The target was Roundabout 1 from Desmophyllum pertusum.

Target sequence: MAVPPQFTETLDRVIKVTYNSVASISCRVFGFPAPTIVWSRGLVSLPQGRTTITNGTLNISNFSPQDSGTYQCKATNKLGYVRALTTLIYAKPGKNQ

Starting nanobody (VHH) binder, numbered sequentially along the chain: QVQLVESGGGLVQPGGSLRLSCVDSRSISSPIYMNWYRQAPGKERELVAALIFDGTTSYADSVKGRFTISRDNAKNTVYLQMRDLKPEDTAVYYCNLFLGWQERGRPWGQGTQVTVSS

Predicted structure:
């Protein structure tokens, strides 16, 4: 029995990531056939050499201010698709920021 | 019942200008992410311009400096201003809007044809 993609968890609208840490964002989706999950950042490529995507989880190592932006998760099977947005924000170190 | 309607396409000579419009007839909410795609014959649909709720824009390299995405919330309308049009810009143009942070995908609209020919 085929099932269209459905989010099983809510993706946070805003995720603050400290300098030089790993950003890890999971796109949790159920569907049958299993949905194909694609991460993107509009017309800006994902950070080259620092991005991995495994089982719907986006990981960005050594997060830097230029990696800030709005990312999209799109999950698709033959019955349709769902999509979610999350904004990653570089969190400044220290006070008075 | 939610329907996106693209308009403003046409036949234009190289170097010409067009402004495309995308109207969401049901929504009075501001979209949080707005996109324009295009699809030339025999090619995959490609994203050409994006605008997010905070005003940030991004453009494909092939259109950067020539195309401008914008919105008018009073008219529930998203625009793509195209200048210095070239034959390679010939395509059907489609808009796509996010009204929520998580949502089921919408069917594509009919699009609007842009033809750049001398």
């Amino acid at each position: 029995m085929a099932v269209p993609p459905q989010f099983t968890e809510t993706l946070d609208r805003v995720i603050k990531v400290t300098y030089n840490s790993v950003a890890s964002i999971s796109c949790r989706v159920f569907g049958f056939p299993a949905p194909t999950i694609v991460w993107s950042r509009g017309l800006v490529s994902l950070p080259q050499g620092r991005t991995t995507i495994t089982n719907g989880t986006l990981n960005i190592s050594n997060f830097s201010p230029q990696d800030s932006g709005t990312y999209q998760c799109k999950a698709t099977n033959k019955l349709g698709y769902v999509r979610a947005l999350t904004t990653l924000i570089y969190a400044k170190p220290g006070k008075n920021q | 019942q939610v329907q996106l309607v693209e308009s403003g396409g046409g036949l234009v000579q190289p170097g010409g200008s067009l402004r495309l419009s995308c109207v969401d007839s049901r929504s009075i909410s501001s979209p949080i992410y707005m996109n324009w795609y295009r699809q030339a014959p025999g090619k995959e649909r490609e994203l050409v311009a994006a605008l997010i709720f905070d005003g940030t824009t991004s453009y494909a390299d092939s259109v950067k400096g020539r195309f401008t995405i914008s919105r008018d919330n009073a008219k529930n309308t998203v625009y793509l201003q195209m200048r210095d049009l070239k034959p390679e810009d010939t395509a059907v143009y489609y808009c796509n809007l996010f009204l929520g942070w998580q949502e089921r995908g919408r069917p594509w609209g009919q699009g609007t044809q842009v033809t750049v020919s001398s």

All structures and binding outcomes described here were computed predictions rather than measurements.

Trial 1 examined Q102L/E103W, which was predicted to reduce binding greatly. In the starting binder's CDR3, Gln102 lay against target Phe7, Thr10 and Ala84 and hydrogen-bonded to the backbone of target Leu11, while Glu103 held target Arg83 through backbone pairing and a salt bridge. The variant could not be placed reliably on the target. The hydrophobic replacements probably sacrificed the polar side-chain contacts, although their effects were not separable. The starting design remained the incumbent.

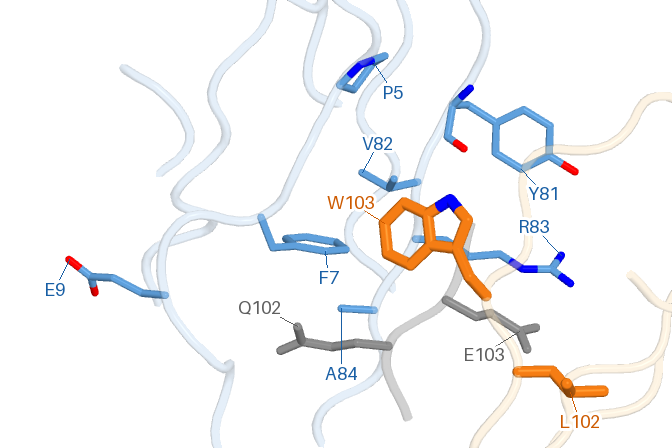
Q102L/E103W overlaid on the earlier pose near target Phe7, Arg83 and Ala84, with old side chains gray, new ones orange and target residues blue. Dashes in these pictures mark polar contacts in a single prediction; the text goes by what most predictions agree on, which may be fewer bonds.

Compared with the incumbent, the binder carrying F98M/E103Y/G105E in trial 2 showed a loss of predicted affinity. In CDR3, Met98 kept the phenylalanine's contacts with target Arg83 and Leu85 but not Gln72. Binder Tyr103 retained the backbone pairing without the salt bridge, and Glu105 added packing and hydrogen bonding with target Tyr81. Hydrogen bonds from binder Tyr33, Leu97 and Gln102 also disappeared. Losing the charge pair was a plausible cause, though not an isolated one.

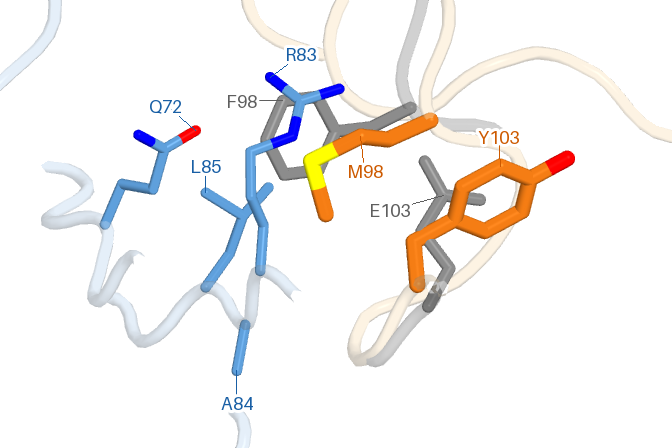
F98M/E103Y with target Gln72, Arg83, Ala84 and Leu85.

Put simply, R106M in trial 3 was predicted to make the binder hold the target less tightly. Arg106 in CDR3 had formed a backbone hydrogen bond to target Tyr81 while placing its positive charge near target Arg83. Methionine removed that like-charge pairing but only grazed Tyr81, so relieving the presumed repulsion was apparently not sufficient.

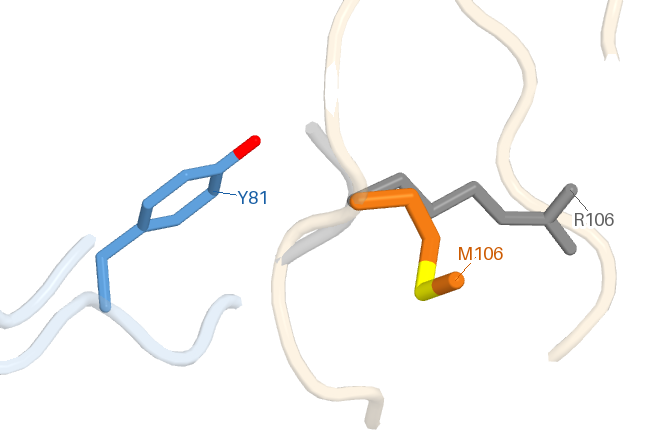
R106M beside target Tyr81.

In trial 4, S58F was judged a major setback for predicted binding. The small Ser58 of CDR2 had rested against target Leu43, and with phenylalanine there, no dependable binding arrangement emerged. An aromatic ring may have been too bulky to fit against this target loop.

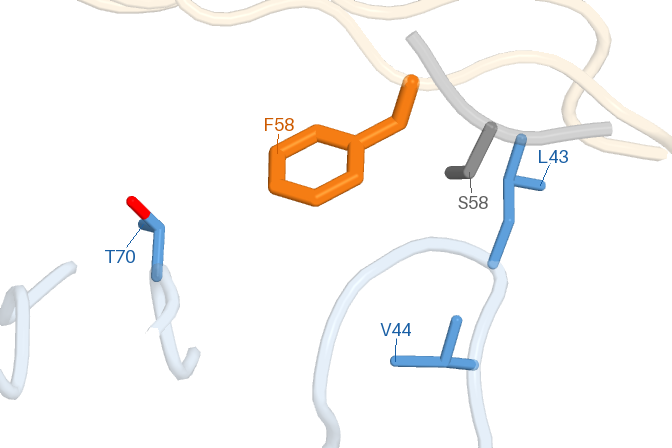
S58F with target Leu43, Val44 and Thr70.

After R106I in trial 5, the predicted affinity was higher. Isoleucine removed the positive charge near target Arg83 and gave up the backbone hydrogen bond to target Tyr81, touching both only lightly. Binder Glu103 gained packing against Arg83 and binder Gln102 a hydrogen bond to the backbone of target Glu9, while binder Tyr33 lost its bond to target Gly42. Because methionine had also removed the charge, the benefit may have come from these neighbouring adjustments. This variant became the incumbent.

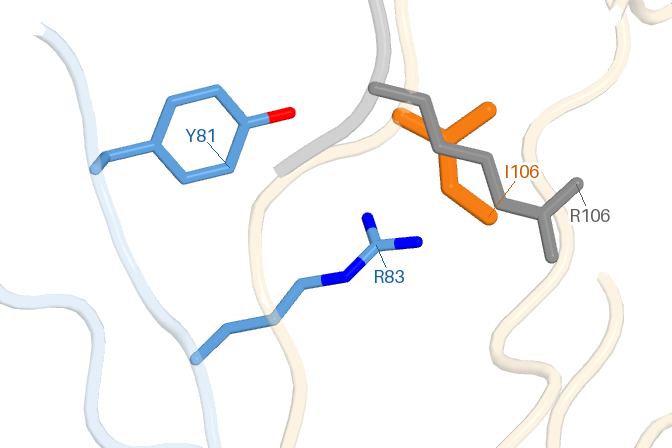
R106I beside target Tyr81 and Arg83.

I52Y/G105S/I106V, applied to the new incumbent in trial 6, yielded a much looser binder in the prediction. Ile52 in CDR2 had only brushed target Thr70, while in CDR3 Gly105 had paired with the backbone of target Tyr81 and Ile106 had made marginal contacts. The modelled complex was too uncertain to show which replacement was responsible.

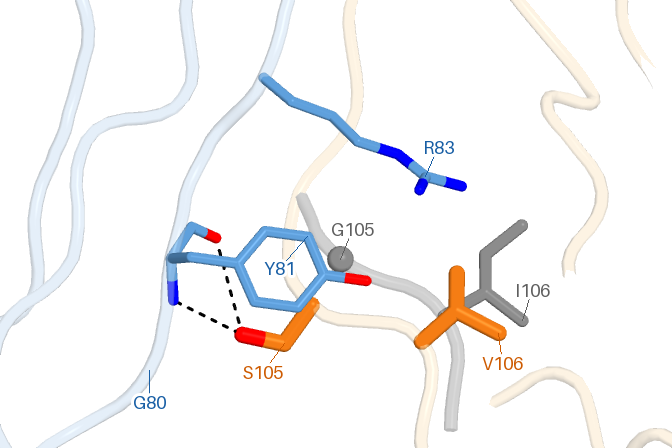
G105S/I106V with target Gly80, Tyr81 and Arg83.

Trial 7 tested W101Q/G105L, and the prediction was sharply reduced binding. Trp101 in CDR3 had lain against target Arg13 and Leu85 and paired with the Leu85 backbone. No trustworthy placement was found for the variant. Glutamine lacks the broad indole surface that presumably suited this site, although leucine at binder position 105, beside target Tyr81, could also have contributed.

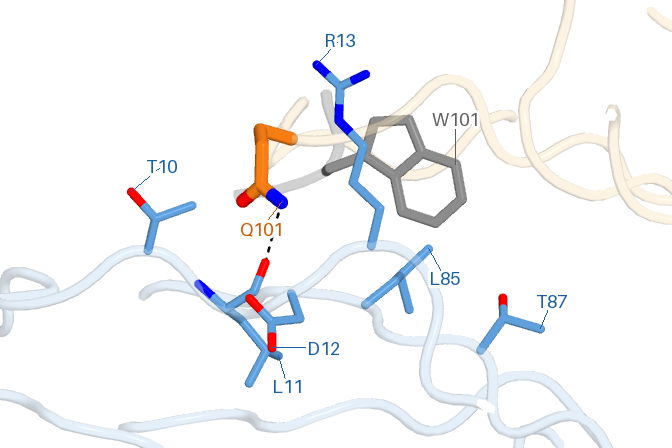
W101Q with target Thr10, Arg13, Leu85 and Thr87.

Relative to the incumbent, the Y33D/G105Q binder of trial 8 showed a large loss of computed affinity. Tyr33 in CDR1 had packed against target Leu85, and binder Gly105 had bonded to the target strand at Tyr81. The variant's position on the target was unresolved. A carboxylate next to leucine would probably be unfavorable, but its effect could not be separated from that of G105Q.

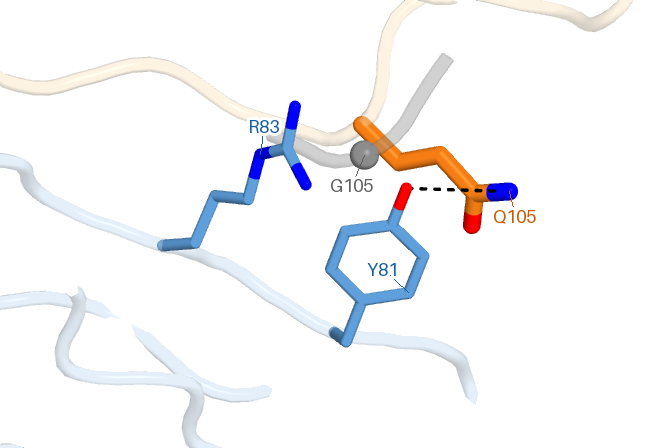
G105Q near target Tyr81 and Arg83.

In trial 9, I52V/F98M made the binder grip the target more tightly in the model. Val52 in CDR2 settled against target Thr70, which isoleucine had scarcely reached. Met98 in CDR3 exchanged contact with target Gln72 for Ala84 while keeping Arg83 and Leu85. Binder Ser58 gained a hydrogen bond to the backbone of target Leu43, although the contacts gained in trial 5 lapsed, as did packing between binder Leu47 and target Gly42. The smaller valine and flexible methionine may together have allowed a better fit, and both were carried forward.

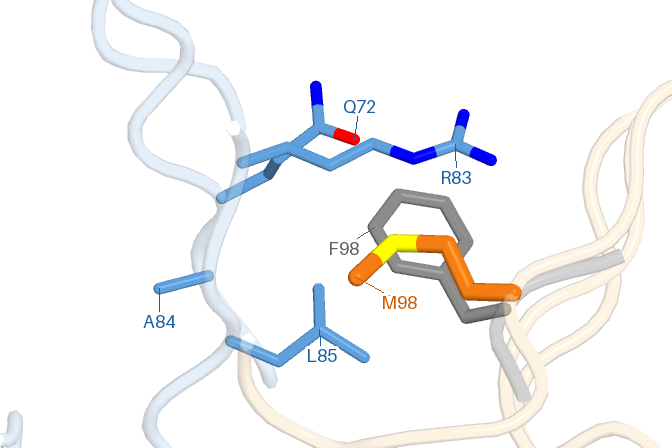
F98M with target Gln72, Arg83, Ala84 and Leu85.

Y33Q/E103H/I106T, in trial 10, was rated strongly detrimental to predicted binding. It removed the binder's Tyr33 ring from target Leu85, replaced the carboxylate paired with target Arg83, and put a polar group at the lightly engaged binder position 106. The prediction settled on no credible complex. Losing nonpolar packing and charge complementarity together was a likely explanation.

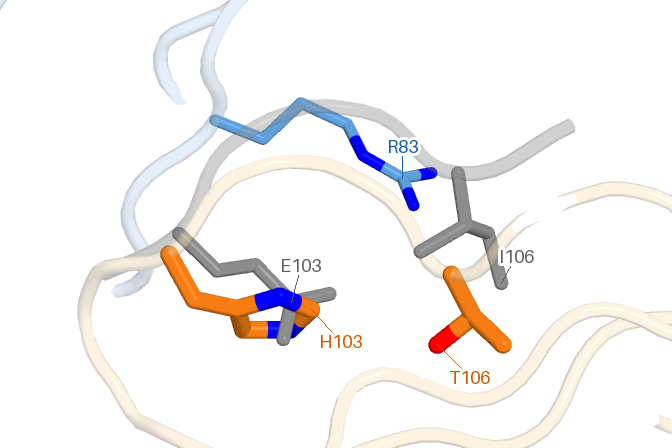
E103H/I106T beside target Arg83.

Following W101V in trial 11, the modelled affinity was far lower. Binder Val101 kept the backbone pairing with target Leu85 and the contact with target Arg13, but no longer packed against Leu85. A new contact between binder Arg104 and target Val82 did not compensate. This single mutation suggested that backbone pairing was not enough here and that the large tryptophan side chain mattered in itself.

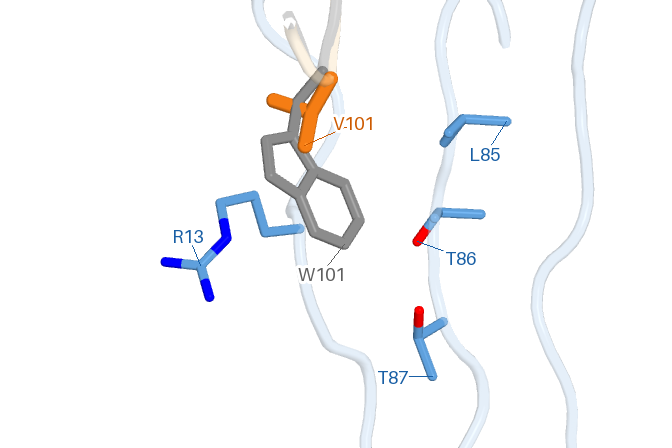
W101V with target Arg13, Leu85, Thr86 and Thr87.

Introducing S58N/Y59F/G105F in trial 12 produced a binder predicted to be much weaker. In CDR2, Asn58 reached target Val44 as well as Leu43 but lacked the serine's hydrogen bond, and Phe59 stayed as peripheral as the tyrosine. In CDR3, Phe105 lost the backbone pairing with target Tyr81, while Arg104 gained contact with target Val82. The missing hydrogen bonds may have outweighed the added packing.

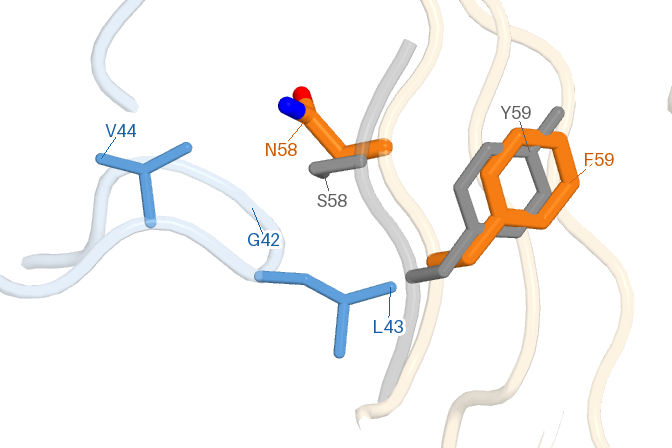
S58N/Y59F beside target Gly42, Leu43 and Val44.

Trial 13 assessed V52A/Y59A/G105K, which was computed to weaken binding severely. Binder Ala52 largely withdrew from target Thr70, and binder position 59 remained at the fringe of target Leu43. Lys105 in CDR3 preserved the backbone pairing with target Tyr81 and added packing there. Reduced contact with Thr70 may have contributed, but the contacts did not explain so large a decline.

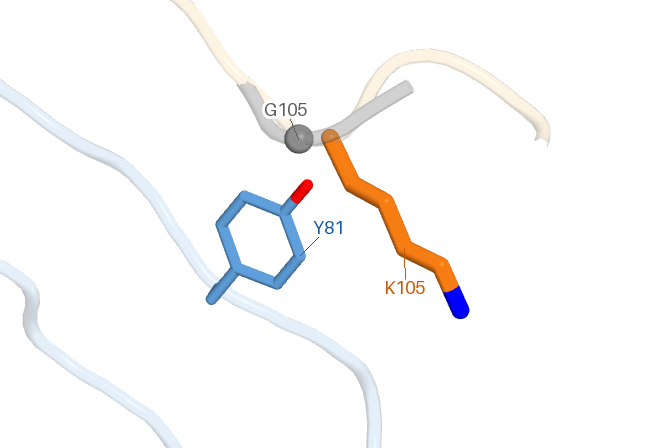
G105K beside target Tyr81.

Against the incumbent, the binder with S58N/I106V in trial 14 lost predicted affinity. This time binder Asn58 kept the hydrogen bond to the backbone of target Leu43 while extending to Val44, and binder Val106 formed a backbone hydrogen bond to target Tyr81. Binder Leu47 and Gln102 also gained packing against target Gly42 and Thr10, respectively. These apparent gains left the outcome unexplained.

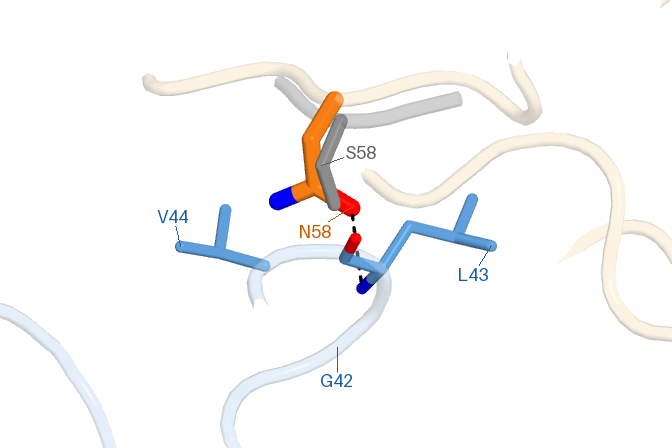
S58N with target Gly42, Leu43 and Val44.

In trial 15, F53Y/N96Q/G105N was predicted to make the binder adhere more tightly. Asn105 in CDR3 kept the glycine's backbone pairing with target Tyr81, added hydrogen bonding to that backbone and packed against target Gly80. Tyr53 in CDR2 still only skimmed target Thr70 and Thr87. Binder Gln96 lost the asparagine's hydrogen bond to target Arg83, and bonds from binder Leu97 and Gln102 also lapsed. In exchange, binder Asn35 bonded to Arg83, and binder Glu103 packed against Arg83 and bonded to Tyr81. The short amide at position 105 may have suited the target's backbone, but no mutation could be credited alone. All three entered the incumbent.

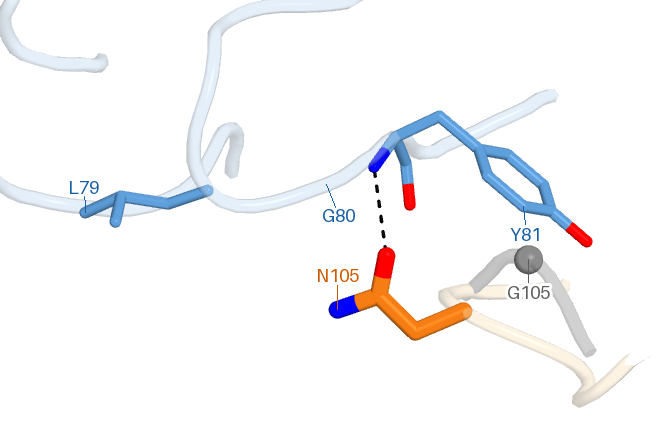
G105N with target Leu79, Gly80 and Tyr81.

Y59H/M98N/E103I was a heavy loss for predicted binding in trial 16. Binder Tyr59 had hardly engaged target Leu43, whereas binder Met98 had covered target Arg83 and Leu85, and binder Glu103 had both bonded to and packed against target Tyr81 and Arg83. The variant had no well-defined binding mode. Placing a polar group at a packing site and a nonpolar one at the salt bridge probably mismatched both.

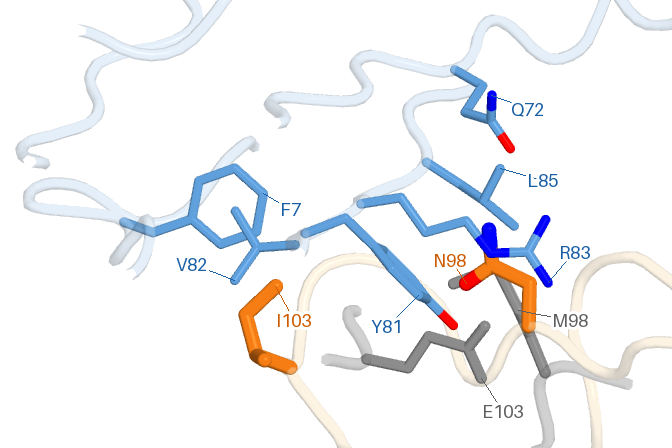
M98N/E103I overlaid on the earlier pose near target Tyr81, Arg83 and Leu85.

After N105Y in trial 17, the expected affinity was much lower. The binder shifted on the target, and its Tyr105 lay against target Gly42 instead of Gly80 and Tyr81. Binder Glu103 and Ile106 also lost their hydrogen bonds to Tyr81. The large ring apparently could not reproduce the asparagine's fit along this strand, consistent with the lost pairing seen with phenylalanine in trial 12.

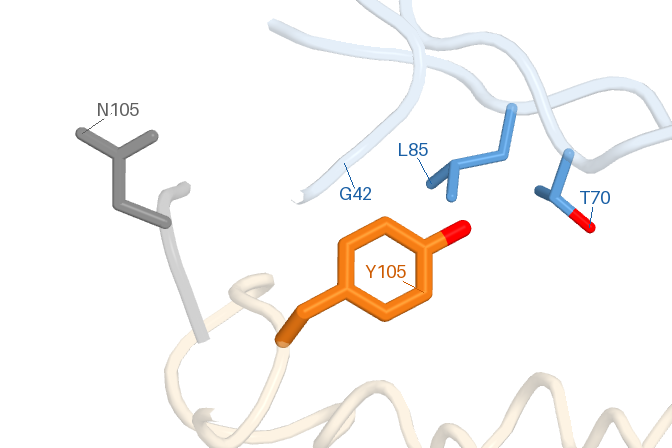
N105Y near target Gly42, Thr70 and Leu85, with the earlier binder overlaid on the variant's pose.

The best design overall was that of trial 15, which carried I52V/F53Y/N96Q/F98M/G105N/R106I. Its interface was modelled with confidence, and it was predicted to bind far better than the starting nanobody.

Final sequence: QVQLVESGGGLVQPGGSLRLSCVDSRSISSPIYMNWYRQAPGKERELVAALVYDGTTSYADSVKGRFTISRDNAKNTVYLQMRDLKPEDTAVYYCQLMLGWQERNIPWGQGTQVTVSS

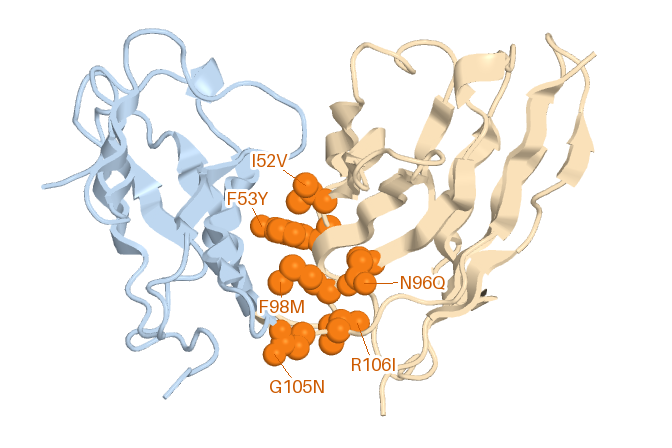
The final complex, with the target pale blue, the binder pale orange and side chains that differ from the start shown as orange spheres.

Overall, the predictions favored a CDR3 running along the target strand from Gly80 to Leu85, with binder positions 101, 103 and 105 pairing with the backbones of target Leu85, Arg83 and Tyr81. The preferred side chains were a large aromatic tryptophan at 101, a glutamate at 103 to complement Arg83, and a compact, hydrogen-bonding asparagine at 105. Binder Ile32, Tyr33 and Met98 supplied nonpolar surface around target Leu85, and binder Asn35 added a polar contact with Arg83. Binder Gln102 rested on target Phe7 and Ala84, and binder Arg104 on target Val82. At binder position 106, isoleucine was favored over arginine but methionine was not, so neutrality alone did not suffice. In CDR2, the predictions favored modest side chains, with Val52 against target Thr70 and Ser58 joining framework Leu47 at target Leu43.

The changes most clearly disfavored, each tested alone, were shrinking binder Trp101 to valine and placing an aromatic ring at binder position 58 or 105. Every variant that replaced binder Glu103 or Tyr33 was also predicted to bind more weakly, although always alongside other mutations. Additional contacts did not in themselves signal higher predicted affinity, and each improvement retained the strand pairing, the tryptophan and the salt bridge to target Arg83.